The target was a tyrosine specific protein phosphatases domain-containing protein.

Target sequence: MGGAYLGALQLTGNFNTVVAGEFYRSGQLSPAQIADYVQTYGIKTIINLRGDNTGRAWYDAELVEANRLNVAHLNFGISARRELTATKAAELIALMKDAKKPILIHCQAGADRSGLASALYLAAIKNSAEAEAEAQLSIRYGHFSLPFIAEYAMDRTLKALEPSIGYSRSQSTPEAGEETASTRKKKLKH

Starting minibinder sequence: MKKRLRIKLSDDYVLYISTGGLTLLNVRFPGGEGRMITLSPKVLVEYLKDNGVSLKKVRKALKNAYKKTSSKRQKKTIKAVLKVIKKAL

Here is the predicted structure of the unmutated complex.
Amino acid sequence: MGGAYLGALQLTGNFNTVVAGEFYRSGQLSPAQIADYVQTYGIKTIINLRGDNTGRAWYDAELVEANRLNVAHLNFGISARRELTATKAAELIALMKDAKKPILIHCQAGADRSGLASALYLAAIKNSAEAEAEAQLSIRYGHFSLPFIAEYAMDRTLKALEPSIGYSRSQSTPEAGEETASTRKKKLKH
Amino acid sequence: MKKRLRIKLSDDYVLYISTGGLTLLNVRFPGGEGRMITLSPKVLVEYLKDNGVSLKKVRKALKNAYKKTSSKRQKKTIKAVLKVIKKAL
């Protein structure tokens, strides 16, 4: 029974708008779905979070469709079950920033890796509110934020990076300024 | 065994030409992540242009690589990319 909701998302490939005209997310799409969504939404770049899978039918077919449609295809393989380091997350953010929009980013299910990438796009590139970025890792897309499952690594990644990626108010003014103003004034009176 | 031709296009981009197609590597990403794999010279050239790479500099690098390779397949691929660059300039 737990898979019934995820099965329903598969009918559309779990395709969703993150930022209209800029950024879309999905699971693994069939060739027909790739053609339909690319043409319908004007996709210019596909970012494949499953990475280079040369020789696997889904990957080879995806490359064929991207080439036929004149869409840039970029590989950035990550695991849904391991946290991204700050360096790896920064590389993914730079890739998404540099890529020609609109972007379609995808993984297998469209829930975990695509959710993290979408959250990072909103936080670091669109400067969206923390809650909006976090909502990309939610049950709406088939992501379960449960600490005892491996895919919670995506939630841990986002939380670990929030001070450094787009929520600069909490880290842009260290408490040192408060200490120096009060302390220096008292010392100068001597 | 794959035989591939490596062509430095700019400070940030290296092109590989192999039997599997065109692979564009951004050298800022250690380990080869974020690389483009394409069979389309048009997609490659548009990507380079959109990322601010001088097409005149790319043309020079490709012409030099054309002279150095003895592979007919690689020469044909380089010519196809050069043709697209000519139309974009």

Every structure and binding outcome described here came from computation rather than experiment.

The first mutant changed binder glycine 34 to methionine, and it was a poorer predicted binder than the start. It placed a long side chain on the fourth strand, but neither version could be placed reliably on the target, so contacts offered no explanation.

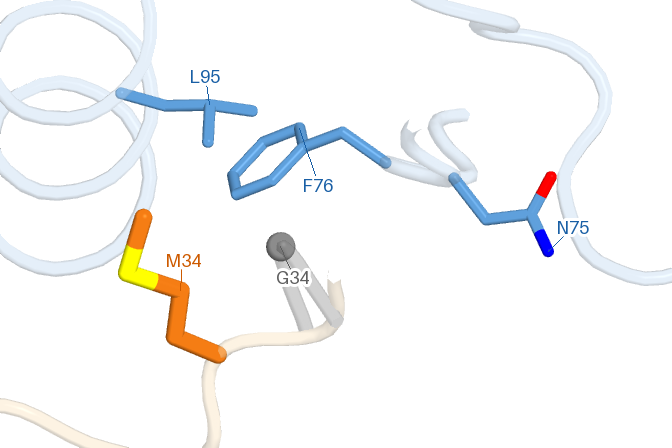
Glycine 34 to methionine, with the old residue in gray, the new in orange, and target Asn75, Phe76 and Leu95 in blue. The close-ups each come from a single predicted structure, whose polar contacts are dashed; a bond that most other predictions lack is treated as absent in the text.

Changing phenylalanine 29 to lysine was expected to reduce affinity. A binder loop traded an aromatic ring for a positive charge, and the binding mode remained uncertain.

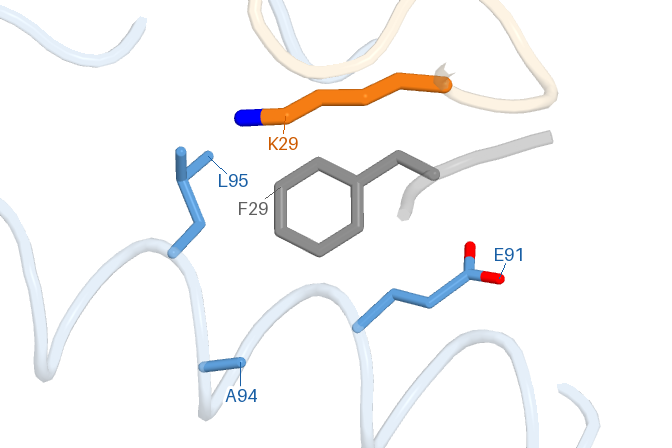
Phenylalanine 29 to lysine, with target Glu91, Ala94 and Leu95.

Serine 40 to phenylalanine also gave a poorer predicted binder. A small polar loop residue became large and hydrophobic, again with no dependable complex to interpret.

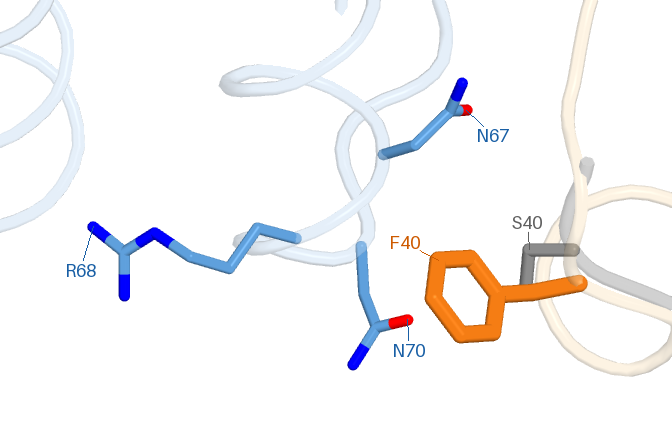
Serine 40 to phenylalanine, with target Asn67, Arg68 and Asn70.

Next came phenylalanine 29 to leucine, which was expected to reduce affinity. Leucine kept the position hydrophobic yet lost ground, as lysine had. The ring itself may have mattered, though the binder's placement was still unresolved.

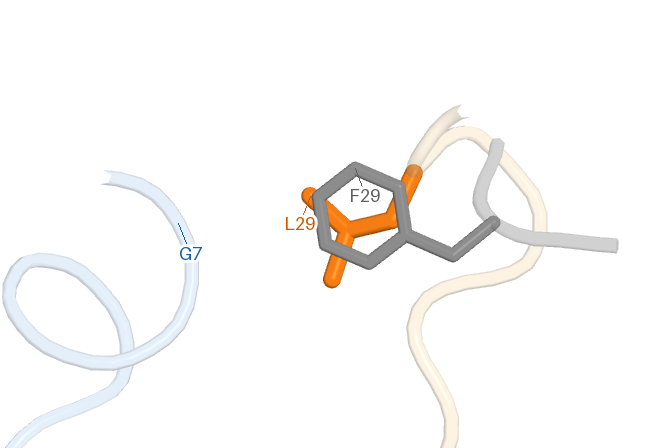
Phenylalanine 29 to leucine, superimposed, with target Gly7.

Leucine 39 to asparagine produced a far better predicted binder, which became the working design. The binder now took up a well-defined position, with this loop residue resting against target Asn67 and hydrogen bonding to it through the binder's backbone. Since that bond needed no particular side chain, the contacts did not explain so large a gain.

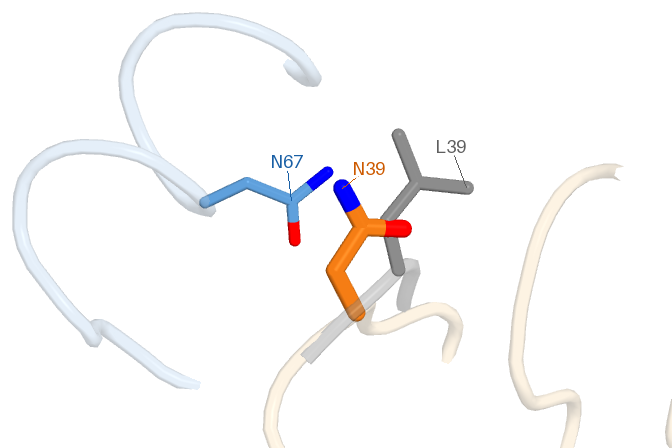
Leucine 39 to asparagine, with target Asn67.

On that background, arginine 28 to tyrosine was expected to reduce affinity sharply. The loop arginine had only grazed target Glu91, yet the mutant had no clear binding mode. Its positive charge may have suited that acidic neighborhood, but so slight a contact was thin evidence.

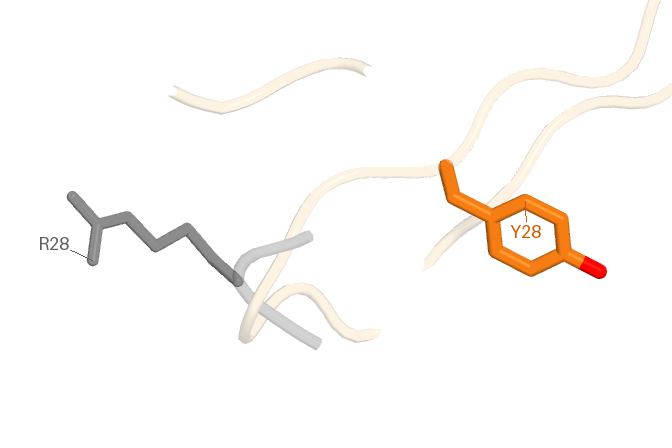
Arginine 28 to tyrosine, superimposed, with no target residue near enough to draw.

With methionine 36 to glycine, the design became a much poorer predicted binder. Methionine had reached from the fourth strand to target Leu74, and without it the complex was no longer well defined. Glycine probably both removed hydrophobic contact and loosened the strand.

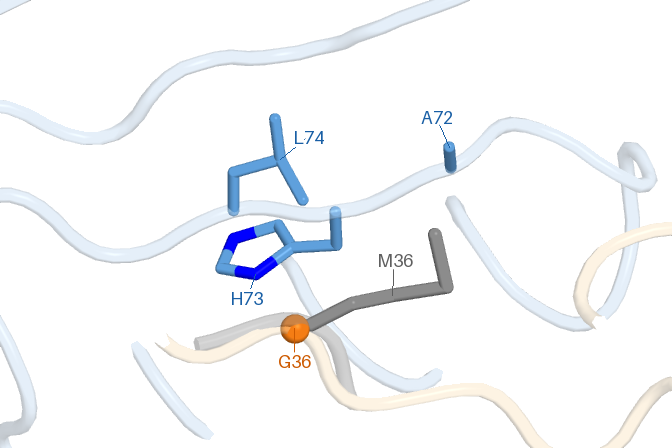
Methionine 36 to glycine, superimposed, with target Ala72, His73 and Leu74.

Tyrosine 47 to tryptophan was expected to enhance affinity, and it joined Asn39 in the working design. From the binder's first helix, tyrosine had touched target Leu74. Tryptophan kept that contact and also reached target Ala72, Asp98 and Ala99. Its larger ring system appeared to cover more of the mostly nonpolar surface between a target strand and the end of a helix.

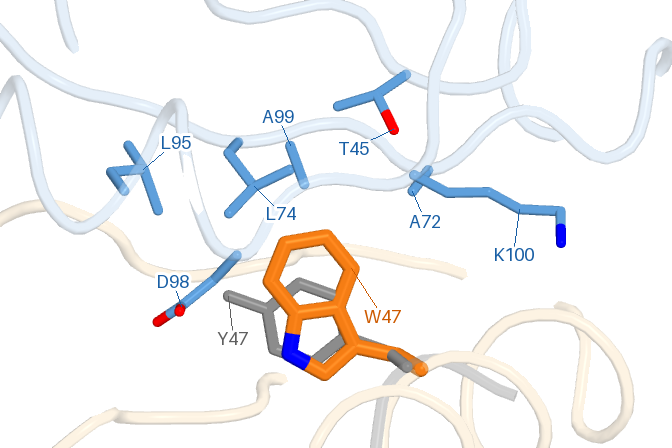
Tyrosine 47 to tryptophan, with target residues including Ala72, Leu74, Asp98 and Ala99.

Glutamate 33 to serine made a far poorer predicted binder. The loop glutamate had lain against target Phe76 and hydrogen bonded to the backbone of target Gly77, whereas the mutant could not be positioned reliably. Serine was presumably too short to do the same work.

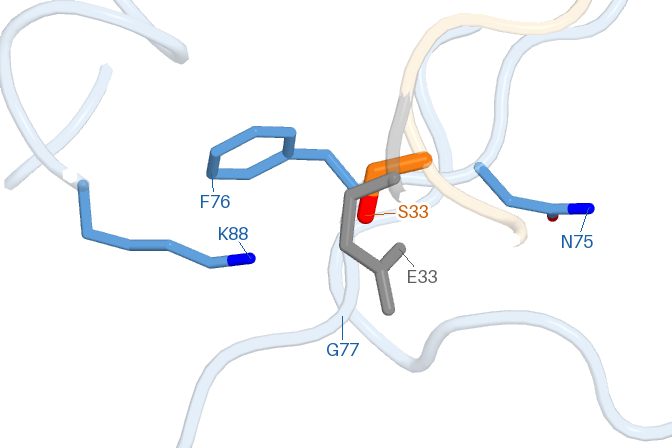
Glutamate 33 to serine, with target Asn75, Phe76, Gly77 and Lys88.

The mutation of asparagine 51 to arginine was expected to reduce affinity greatly. Asparagine, on the first helix, had sat against target Asp98 and hydrogen bonded to its backbone. Arginine might seem a natural partner for an aspartate, but the binding mode became uncertain, suggesting that fit mattered more here than opposite charge.

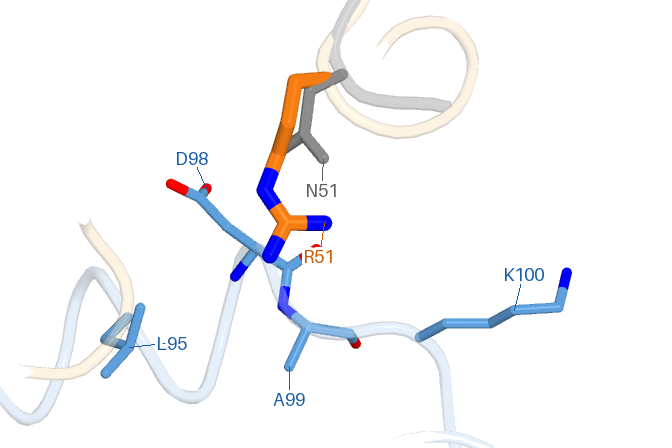
Asparagine 51 to arginine, superimposed, with target Leu95, Asp98, Ala99 and Lys100.

Glycine 31 to serine yielded a much better predicted binder and was carried into the working design. Glycine had made no lasting contact. Serine leaned on target Lys88 and hydrogen bonded to target Glu91 through both backbone and side chain. Elsewhere, binder Pro30 gained contact with target Glu91 and binder Trp47 with target Leu95, while binder Arg28 lost a salt bridge to target Asp98. The small hydroxyl-bearing residue seemed to fasten the loop to the target helix, outweighing that loss.

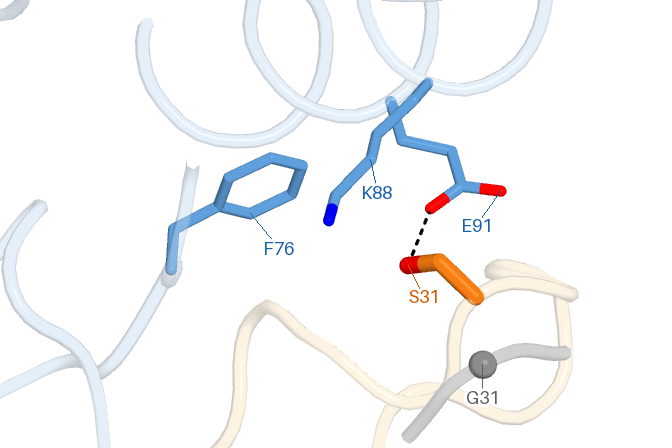
Glycine 31 to serine, with target Phe76, Lys88 and Glu91.

For glycine 34 to tyrosine, a large reduction in affinity was expected. Glycine had formed a backbone-to-backbone hydrogen bond with target Asn75, and the mutant lacked a convincing placement. Together with the earlier methionine, this suggested that bulky side chains interfered with close pairing of the strands.

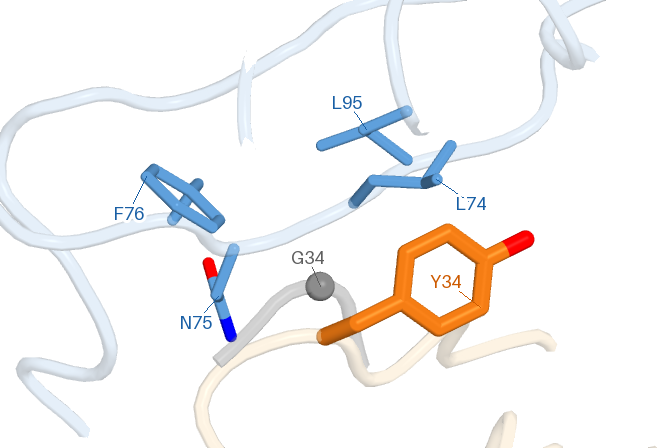
Glycine 34 to tyrosine, with target Leu74, Asn75, Phe76 and Leu95.

Reverting asparagine 39 to leucine left predicted affinity essentially unchanged, and the working design kept asparagine. Leucine touched target Asn67 and made the same backbone hydrogen bond. Perhaps binder Trp47 and Ser31 now held the complex well enough that this once influential side chain mattered little.

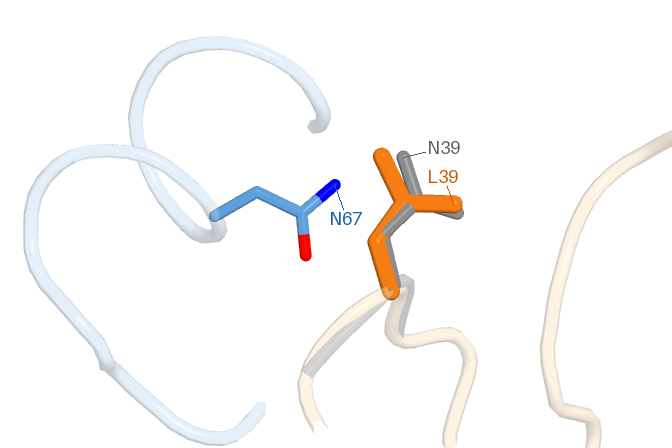
Asparagine 39 to leucine, with target Asn67.

Aspartate 50 to glycine gave a comparable predicted binder and was not retained. This first-helix position lost its salt bridge to target Lys100 and made no steady contact in its place. The ion pair apparently contributed little, as is common when water competes for surface charges.

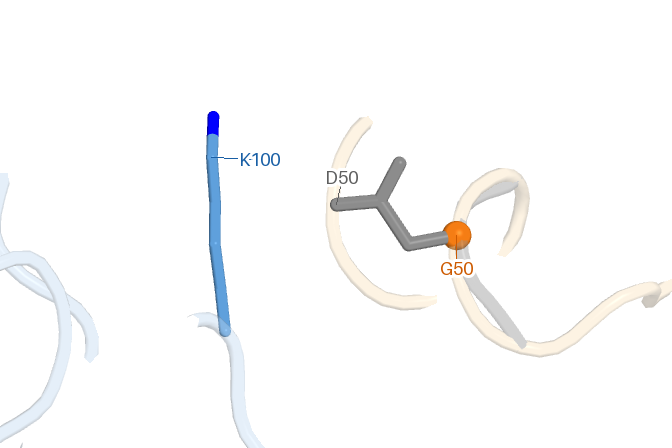
Aspartate 50 to glycine, with target Lys100.

Aspartate 50 to asparagine was likewise expected to leave affinity about the same, so aspartate stayed. The neutral amide exchanged the salt bridge with target Lys100 for a hydrogen bond to the backbone of target Asp98, another sign that the charge was dispensable.

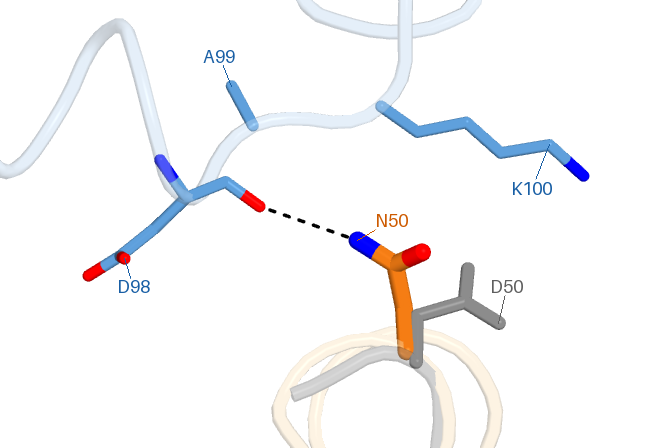
Aspartate 50 to asparagine, with target Asp98, Ala99 and Lys100.

Changing asparagine 51 to lysine resulted in a far poorer predicted binder. Lysine preserved both the contact with target Asp98 and the hydrogen bond to its backbone. The losses came elsewhere: binder Trp47 parted from target Leu95 and Asp98, and binder Ser31 from target Lys88. As with arginine, a long, positively charged side chain here seemed to disturb how the whole binder sat.

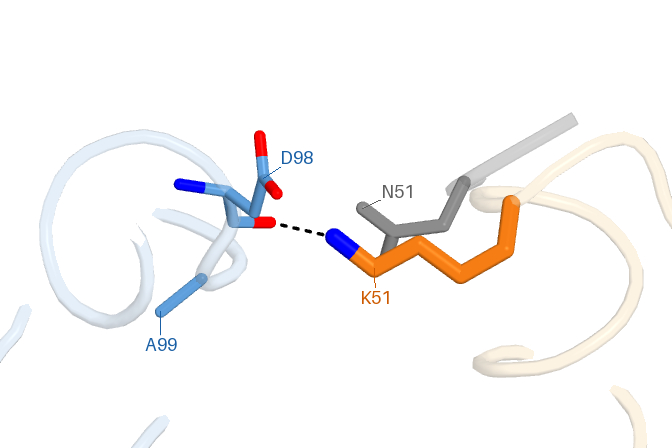
Asparagine 51 to lysine, with target Asp98 and Ala99.

Methionine 36 to leucine made neither a better nor a poorer predicted binder, and methionine remained. Leucine maintained contact with target Leu74 and added target Ala72. Set beside the glycine mutant, this implied that the position needed hydrophobic bulk, which either residue could supply.

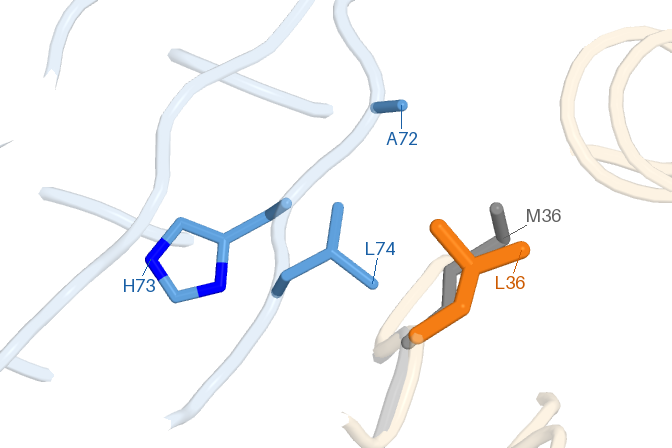
Methionine 36 to leucine, with target Ala72, His73 and Leu74.

The best design in the series therefore combined leucine 39 to asparagine, tyrosine 47 to tryptophan and glycine 31 to serine. It was a far better predicted binder than the start, with a confidently modelled interface.

Final sequence: MKKRLRIKLSDDYVLYISTGGLTLLNVRFPSGEGRMITNSPKVLVEWLKDNGVSLKKVRKALKNAYKKTSSKRQKKTIKAVLKVIKKAL

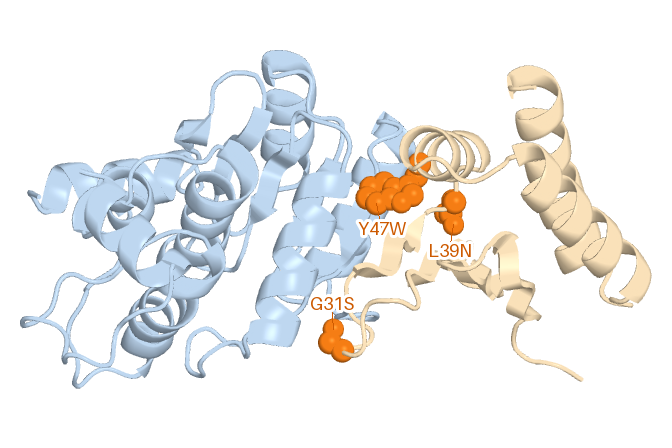
The final complex, with the target in pale blue, the binder in pale orange, and side chains differing from the start as orange spheres.

Overall, the predictions favored a binder strand paired with the target's, using the backbones of binder Gly34 and Arg35 against target Asn75, and binder Ile37 against target His73. They favored hydrophobic cover over target Leu74 from methionine or leucine at binder position 36 and tryptophan at 47. Binder Phe29 lay against target Glu91, Ala94 and Leu95, which may explain the preference for its ring.

Around that core, the favored polar residues on the binder were serine at 31 for target Glu91, glutamate at 33 for the backbone of target Gly77, and asparagine at 51 for the backbone of target Asp98. Binder positions 39 and 50 tolerated the alternatives tried once the rest was in place. On the binder, the predictions argued against bulk at 34, long cationic residues at 51, glycine at 36 and serine at 33, and, for less clear reasons, against tyrosine at 28, lysine or leucine at 29, and phenylalanine at 40.